Engineer: The target is a plasmid stabilization protein from unclassified Elusimicrobiota, possibly just one domain: MYTLAYDRRVRKDLRLIPKPRRIEILEKAEKLAAEPRSFQVEKLIGIEGYRLRIGDYRVLFTIDDRGKLVTVYRVLHRREAYR

The starting antibody Fv is: VH: EVQLQESGPSLVKPSQTLSLTCSVTGDSITSNFWSWIRKFPGNKLEYMGYISDDGDTGYHPSLKSRISITRDTSKNQYYLQLNSVTTEDTATYYCARLSSGYWGQGTSVTVSS VL: DIVLTQSPATLSVTPGDSVSLSCRASQSVGNYLHWYQQKSHESPRLLIKYATTLASGIPSRFSGSGSGTDFTLSINSVETEDFGMYFCQQVNSDPNTFGGGTKLEIK

The predicted pose of the binder on its target:
């Protein structure tokens, strides 16, 4: 069981997202604490971390296996996640 | 593993304030949105309001003048206050995290003189 | 407020029957519609979230379909434990609202 943490920037990211989608994103992110490398998770190429797709949004996170810590560092619309 | 438990009085007199506590275990109340819902006699459900992951609140418009939802993150609890109650506020009150299916057991509150 | 109209108000069936319960929204809610079961003296139990997604631990005989304004909860081969109240809830717009419910009872 990992600990889930959010980078401070994520608070701003989430405030821009409509309430029903924000709730859904928070739910799915919570599950990363139990299964940070589920089949729905993609390892990023060329940069550190992982991505979870939720509708038009991408949850970007890192996994620290030694510390048992998953850190979400951005939540971006798919148009912005490739920039 | 996530559990919610309501606590508070079962009987409140008209014009008084109803105060309820939801104690949450197995998850932090800063993780998502947390709600209060009530079920009236006759099986009608009403969504009363929420407190968000960052502490902002939203209330049903019909209750907005007399409802307050607050939290204490150090105790992992959130609260309902409903002012100026009448017999029409008699209901079973639930705390919940709705889209995850986590509900408390419910607490029956009767408003009567 | 978005009004959710559930029909029928009561549905009487024999165990083994397959049934469909309707929820109609007064305006589009996209897929932001949940279904709950509530038995006497129990808390509501989430069955279907976001119109079609089966909630954790819910038997596969339950399914949801629809989007926008018209939604259906289907129960394949009703079991005796399935009798009780069923509610839909829209979470698209504030205030979130519940339907009036459908009572599923033994014939």
């Amino acid at each position: 069981m990992y600990t889930l943490a959010y980078d401070r920037r994520v608070r701003k990211d989430l405030r821009l997202i409509p309430k029903p989608r924000r709730i859904e994103i928070l739910e799915k992110a919570e599950k990363l604490a139990a299964e940070p490398r589920s089949f729905q998770v993609e390892k990023l190429i060329g940069i550190e971390g992982y991505r979870l797709r939720i509708g038009d949004y991408r949850v970007l996170f890192t996994i620290d296996d030694r510390g048992k810590l998953v850190t979400v560092y951005r939540v971006l619309h798919r148009r912005e996640a490739y920039r | 593993e996530v559990q919610l438990q309501e606590s508070g009085p079962s009987l409140v007199k008209p014009s008084q304030t109803l105060s309820l506590t939801c104690s949450v275990t197995g998850d932090s109340i800063t993780s998502n949105f947390w709600s209060w819902i009530r079920k009236f006699p006759g099986n009608k459900l009403e969504y009363m309001g929420y407190i968000s992951d960052d502490g902002d609140t939203g209330y049903h418009p019909s209750l907005k003048s007399r409802i307050s939802i607050t939290r204490d993150t150090s105790k992992n609890q959130y609260y309902l206050q409903l002012n100026s109650v009448t017999t029409e506020d008699t209901a079973t009150y639930y705390c919940a995290r709705l889209s995850s299916g986590y509900w408390g057991q419910g607490t029956s509150v009767t408003v009567s003189s | 407020d978005i009004v959710l109209t559930q029909s029928p108000a009561t549905l009487s069936v024999t165990p083994g029957d397959s049934v469909s319960l309707s929820c109609r929204a007064s305006q589009s809610v996209g897929n932001y519609l949940h279904w709950y079961q509530q038995k006497s003296h129990e808390s509501p139990r989430l069955l279907i979230k976001y119109a079609t997604t089966l909630a954790s631990g819910i038997p596969s005989r339950f399914s949801g379909s629809g989007s926008g304004t018209d939604f259906t909860l289907s129960i394949n081969s009703v079991e005796t434990e399935d009798f009780g109240m069923y509610f839909c809830q829209q979470v698209n717009s504030d205030p979130n609202t519940f339907g009036g419910g459908t009572k599923l009872e033994i014939k």

Where does it sit?

Analyst: On a helical, highly charged face, where the target's Pro20, Ile23 and Leu26 lie between basic Arg15, Lys19 and Arg22 and acidic Glu24, Glu27 and Glu30. Every structure and binding effect here is a computational prediction, not a measurement. HC and LC mark the antibody's heavy and light chains, each numbered sequentially; residues without either label are the target's.

Engineer: The first round makes HC Asp53Glu and HC Leu98Ile. HC Asp53, in CDR-H2, pairs with Arg22 and rests against Leu26; HC Leu98 has no steady contact. Is the predicted binder stronger or weaker?

Analyst: Stronger, so both swaps carry forward. HC Glu53 keeps Leu26 but loses the salt bridge, and HC Ile98 makes no steady contact either. The contacts don't explain the gain.

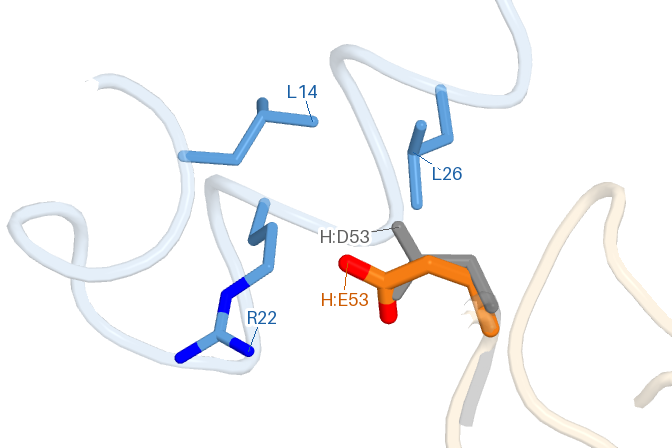
HC Asp53Glu beside Leu14, Arg22 and Leu26, with the old side chain gray, the new one orange and target residues blue. Each close-up shows one of several predicted models, with close polar atoms joined by dashes; the text goes by what most predictions agree on, which may be fewer bonds.

Engineer: Next come HC Ser31Glu, HC Asp54Ala, HC Ser100Ala and LC Tyr32Ser. The serines graze Leu26, Glu30 and Glu27, the aspartate pairs with Arg15, and the tyrosine touches Pro20 and hydrogen-bonds to Arg21. Is modelled binding tighter or looser than in the best design so far?

Analyst: Far looser, with no reliable placement. Losing a salt bridge and a ring while adding an acid near Glu30 could all contribute.

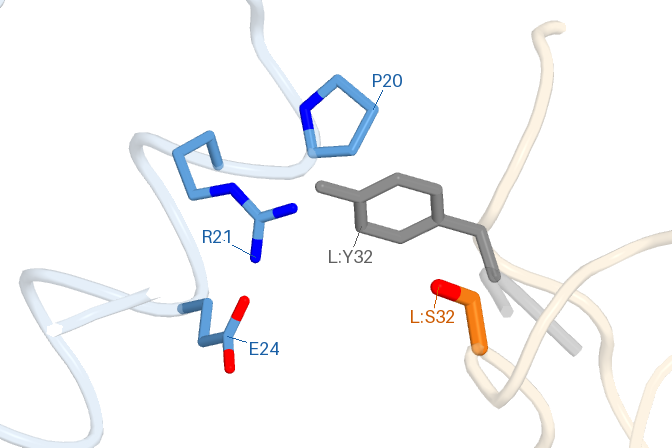
LC Tyr32Ser with Pro20, Arg21 and Glu24.

Engineer: Take HC Glu53Ala and LC Tyr50Asn, whose old side chains lie against Leu26 and Glu24 respectively. Is the prediction favourable or unfavourable?

Analyst: Strongly unfavourable, and the docking becomes uncertain. Both replacements are smaller, so lost packing is a plausible cause.

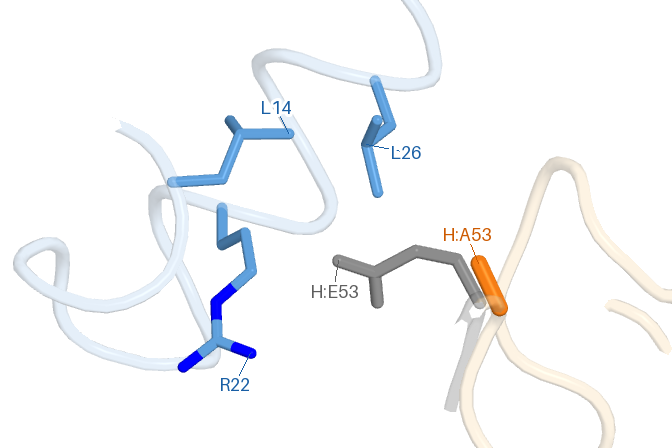
HC Glu53Ala overlaid on the earlier pose, near Leu14, Arg22 and Leu26.

Engineer: HC Glu53Tyr changes that Leu26 contact, and LC Asp94Tyr changes CDR-L3's salt-bridge partner for Lys19. Are they tolerated without loss of predicted affinity?

Analyst: No, much is lost, and no dependable pose emerges. Two rings replace two acids beside a basic patch, probably spoiling the charge match.

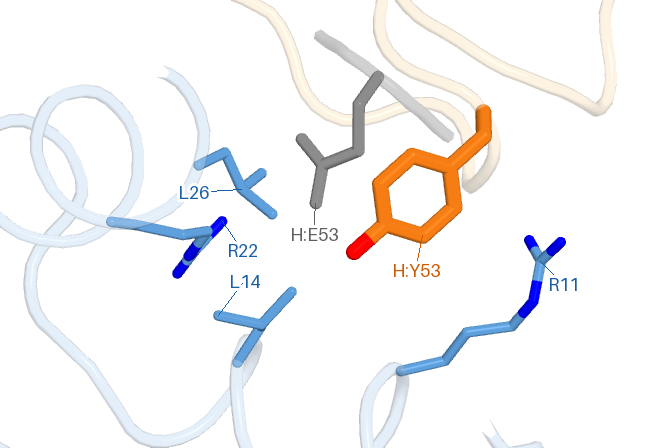
HC Glu53Tyr among Arg11, Leu14, Arg22 and Leu26.

Engineer: HC Tyr50 leans on Lys19, and LC Asn96 just reaches it. How do HC Tyr50Arg and LC Asn96His change modelled binding?

Analyst: They erode it severely, leaving the pose unresolved. Arginine beside Lys19 may repel it, though the histidine could also matter.

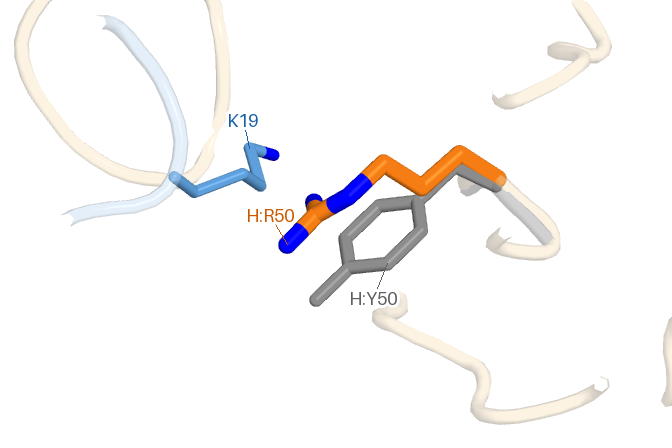
HC Tyr50Arg superimposed on the earlier pose, beside Lys19.

Engineer: Now HC Asn32Asp, HC Glu53Asp, HC Ser100Gly and LC Asp94Ser. HC Asn32, in CDR-H1, hydrogen-bonds to Ile23's backbone and, like HC Glu53, touches Leu26. HC Ser100 skims Glu27, and LC Asp94 pairs with Lys19. Stronger or weaker in the model?

Analyst: Much weaker, without a trustworthy pose. The Lys19 charge partner goes, and aspartate at HC 32 cannot donate a side-chain hydrogen bond; either could be responsible.

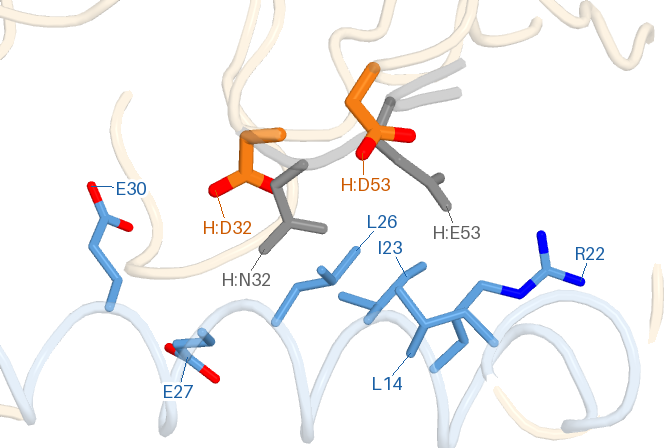
HC Glu53Asp and HC Asn32Asp on the earlier pose, near Arg22, Ile23, Leu26 and Glu30.

Engineer: HC Asn32Leu with LC Asp94Tyr revisits the contacts to Ile23, Leu26 and Lys19. Is tighter or looser binding expected?

Analyst: Far looser, again with uncertain docking. Leucine might suit Leu26, but it has no side-chain donor, and tyrosine offers Lys19 no charge. The two effects can't be separated.

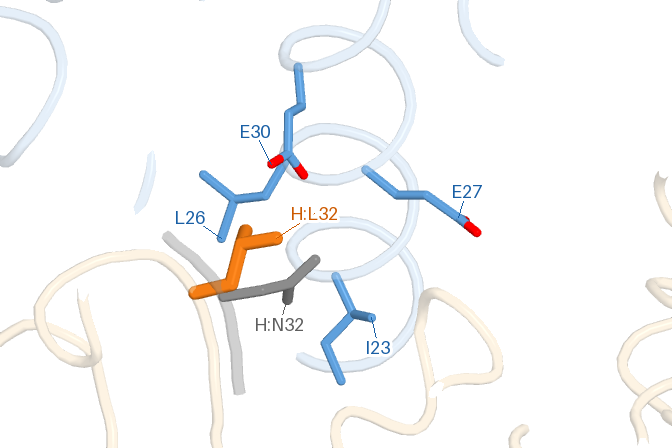
HC Asn32Leu placed on the earlier pose, with Ile23, Leu26, Glu27 and Glu30.

Engineer: Consider HC Glu53Asn, at the Leu26 contact, and LC Asn92Ser, at a faint Pro20 contact. Are they predicted to be favourable?

Analyst: They look neutral and are not kept. Both contacts persist, and HC Asp54 now touches Arg11. HC 53 seems able to do without its charge here.

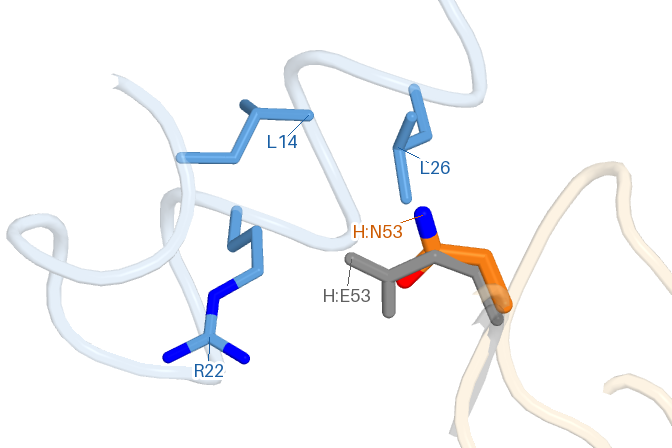
HC Glu53Asn next to Leu14, Arg22 and Leu26.

Engineer: This round combines HC Asp27Lys, HC Asn32Gln, HC Glu53Asp and LC Asn31Lys. HC Asp27 sits near like-charged Glu30, HC Asn32 meets Ile23 and Leu26, HC Glu53 touches Leu26, and LC Asn31 has no steady partner. Does predicted affinity hold?

Analyst: Yes, it even improves, and all four carry forward. HC Lys27 lies against Glu30, while HC Gln32 keeps the old contacts and adds packing with Ile23. HC Asp53 bridges to Arg11 and Arg22, and HC Asp54 gains Arg22. LC Lys31 pairs with Glu24, although it is near Arg21 and LC Tyr32 loses its bond to that arginine. Better charge matching probably helps, but no single swap can take the credit.

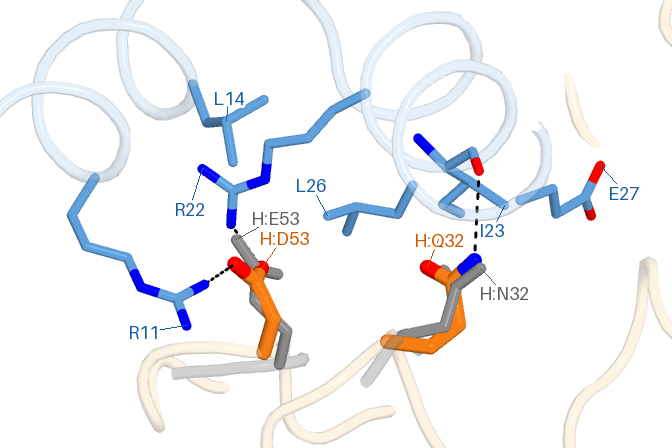
HC Glu53Asp and HC Asn32Gln with Arg11, Arg22, Ile23 and Leu26.

Engineer: HC Trp34 has no steady target contact, and LC Val91 only brushes Pro20. What do HC Trp34Tyr and LC Val91Gly do to computed binding?

Analyst: They boost it, and both are kept. Neither position gains a contact, but framework residue LC Lys49 forms a salt bridge with Glu27. The effect may be indirect, through how the loops settle.

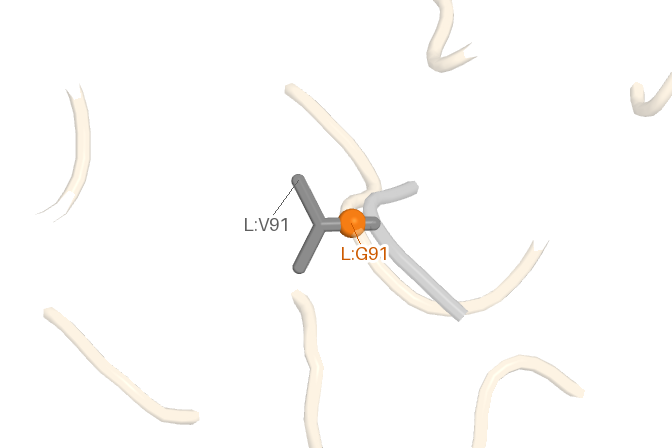
LC Val91Gly, with no target residue near enough to draw.

Engineer: LC Tyr32Phe and LC Asp94Ser alter the residues meeting Pro20 and Lys19. Would you expect a stronger or weaker binder?

Analyst: The prediction is much weaker, with no settled pose. Phenylalanine preserves the ring, so the lost acid is the likelier cause, though the missing hydroxyl may count.

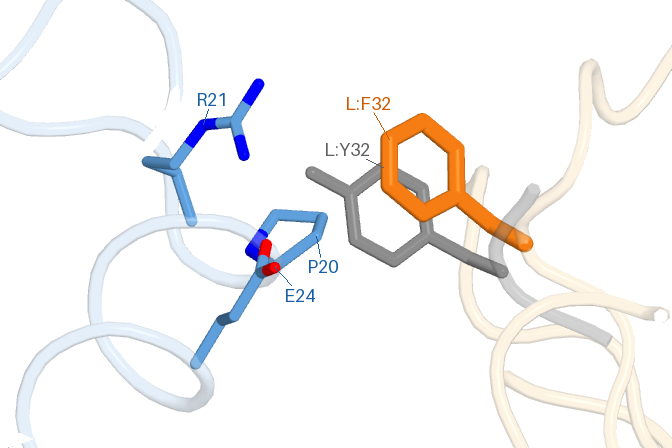
LC Tyr32Phe overlaid on the earlier pose, near Pro20, Arg21 and Glu24.

Engineer: Next are HC Asp53Glu and HC Ser99Leu. The aspartate contacts Arg11, Arg22 and Leu26; the serine grazes Ile23 and Glu27. Tighter or looser in the model?

Analyst: About the same, so neither stays. HC Glu53 retains only Leu26, and HC Leu99 remains peripheral. HC Asp54 loses Arg22 and HC Ser31 loses a hydrogen bond to Glu30, while HC Lys27 gains a salt bridge there, perhaps compensating.

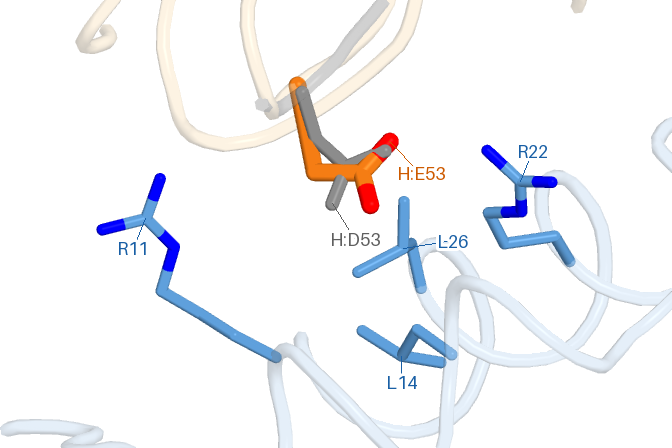
HC Asp53Glu with Arg11, Leu14, Arg22 and Leu26.

Engineer: Take HC Thr30Ser, HC Tyr50Phe, HC Ser52Gly and HC Arg97Phe. In order, the old residues skim Arg11, touch Lys19, skim Arg22 and form a salt bridge with Glu30. Is the prediction favourable?

Analyst: Strongly unfavourable. HC Phe50 still meets Lys19, but the other three lose steady contact. HC Gln32 lets go of Ile23 and HC Ser31 loses its Glu30 bond, although HC Lys27 gains a bridge to Glu30. Removing the CDR-H3 arginine is a plausible cause, but it is not isolated.

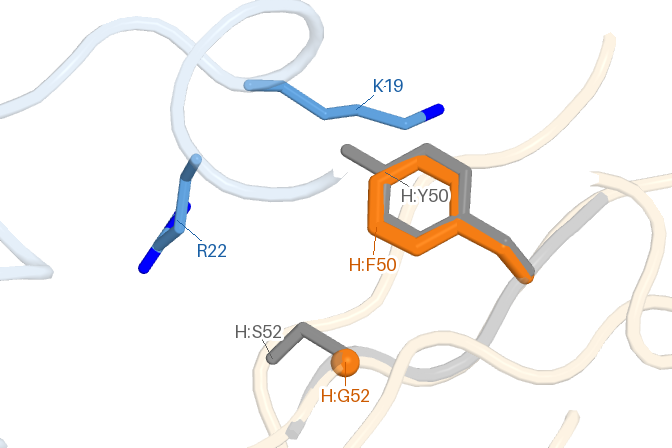
HC Tyr50Phe and HC Ser52Gly beside Lys19 and Arg22.

Engineer: Now HC Phe33Tyr, HC Tyr50Arg, HC Ser52Gly and HC Asp53Tyr. HC Phe33 spans Lys19, Arg22, Ile23 and Leu26; HC Tyr50 touches Lys19, HC Ser52 grazes Arg22, and HC Asp53 contacts Arg11, Arg22 and Leu26. Is predicted affinity preserved?

Analyst: No, it falls. HC Tyr33 hydrogen-bonds to Arg22 but loses Leu26, HC Arg50 puts positive charge against Lys19, and HC Gly52 loses contact. HC Tyr53 meets Leu14 and Leu26 and makes a backbone hydrogen bond with Arg11, yet the old salt bridges vanish, as does HC Asp54's to Arg22. Poorer charge matching probably outweighs the new packing.

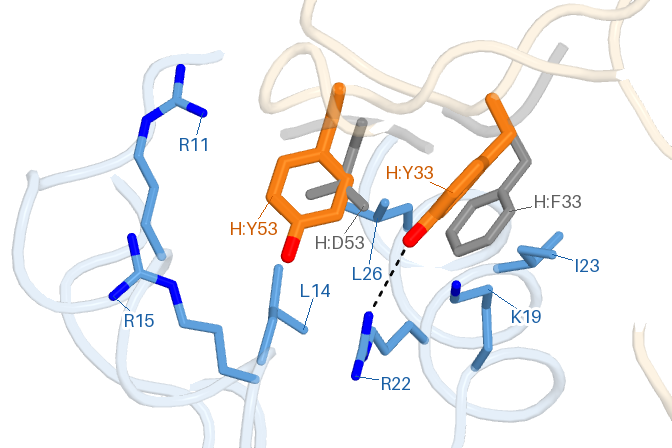
HC Asp53Tyr and HC Phe33Tyr among Arg11, Leu14, Lys19, Arg22, Ile23 and Leu26.

Engineer: LC Asn92 and LC Asn96 lightly touch Pro20 and Lys19 respectively. How do LC Asn92Gly and LC Asn96Asp change expected binding?

Analyst: They leave it about as is, and are dropped. The glycine still brushes Pro20. LC Asp96 gains a salt bridge to Lys19 while HC Asp53 loses its bridge to Arg11, possibly an even trade.

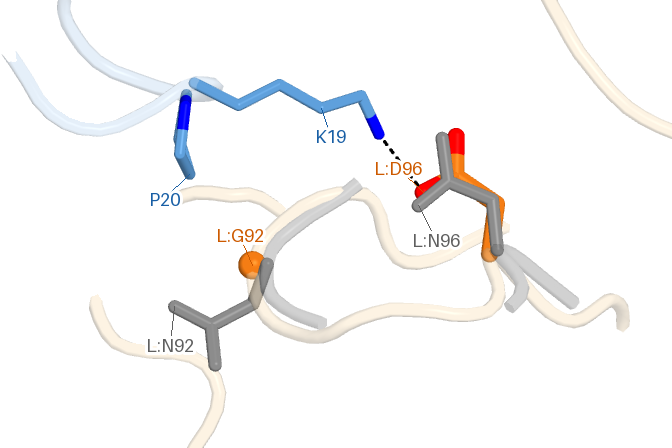
LC Asn96Asp and LC Asn92Gly with Lys19 and Pro20.

Engineer: Consider HC Asp54Phe, LC Tyr32Arg, LC Tyr50Leu and LC Asp94Ser. In order, the old residues engage Arg15 and Arg22, Pro20, Glu24 and Glu27, and Lys19. Is the modelled binder stronger or weaker?

Analyst: Far weaker, with no credible placement. Two salt-bridging acids and two contacting rings go together, so the cost may be shared.

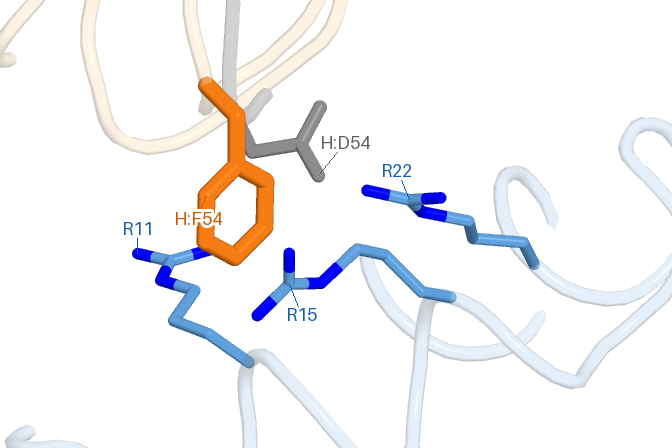
HC Asp54Phe set on the earlier pose, near Arg11, Arg15 and Arg22.

Engineer: HC Ser100Gln changes a residue without steady contact, and LC Asn92Gly one that brushes Pro20. Is predicted binding tighter or looser?

Analyst: Much looser, and the pose shifts. HC Gln100 finds no steady partner, LC Gly92 now grazes Tyr57 and His77, HC Lys27 leaves Glu30, and HC Asp53 loses its Arg11 bridge. The glycine appeared earlier in a neutral pair, so the bulkier glutamine is the likelier culprit.

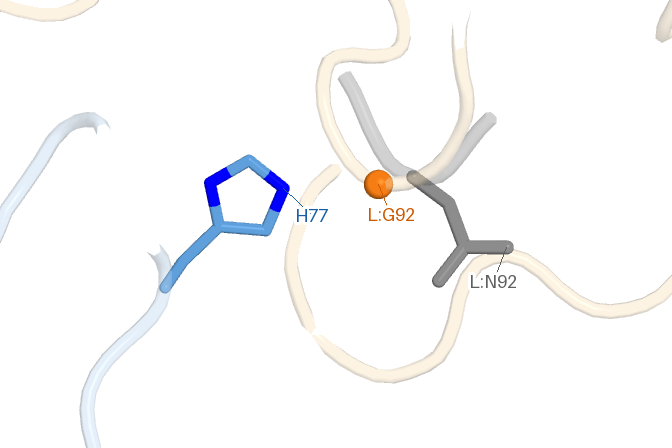
LC Asn92Gly near His77, with the old binder laid onto the new pose.

Engineer: Which design is best overall?

Analyst: The one from round ten, predicted to bind far better than the start, with a confidently modelled interface. It carries HC Asp27Lys, HC Asn32Gln, HC Trp34Tyr, HC Leu98Ile, LC Asn31Lys and LC Val91Gly, with HC 53 back to aspartate.

Its sequence is: VH: EVQLQESGPSLVKPSQTLSLTCSVTGKSITSQFYSWIRKFPGNKLEYMGYISDDGDTGYHPSLKSRISITRDTSKNQYYLQLNSVTTEDTATYYCARISSGYWGQGTSVTVSS VL: DIVLTQSPATLSVTPGDSVSLSCRASQSVGKYLHWYQQKSHESPRLLIKYATTLASGIPSRFSGSGSGTDFTLSINSVETEDFGMYFCQQGNSDPNTFGGGTKLEIK

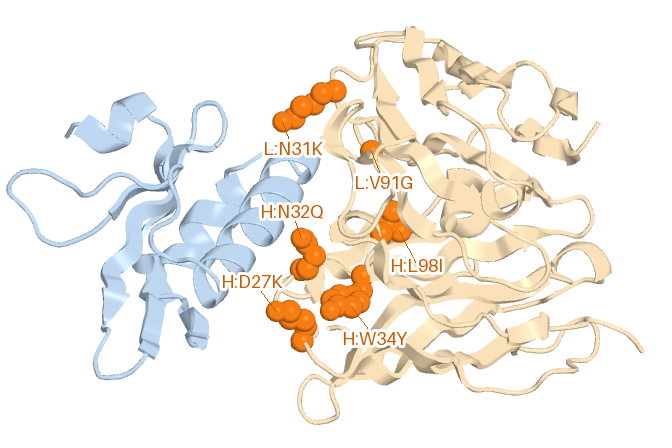
The whole final complex, target pale blue and binder pale orange, with side chains that differ from the start as orange spheres.

Engineer: What does this target want from a binder?

Analyst: The predictions favor matched charges around a packed centre. Acids at HC 53, HC 54 and LC 94 meet Arg11, Arg15, Arg22 and Lys19, though HC 53 also accommodates asparagine. Basic side chains at HC 27, HC 97, LC 31 and LC 49 face Glu30, Glu24 and Glu27. Between them, rings at HC 33, HC 50, LC 32 and LC 50 cover the helix from Lys19 to Glu27, and an amide at HC 32 bonds to Ile23's backbone.

The predictions argue against removing the acids at LC 94 or HC 54, placing arginine beside Lys19, replacing the LC tyrosines, or disturbing HC Arg97 and HC Ser100. Every round changes several residues, so these preferences are inferences from combinations.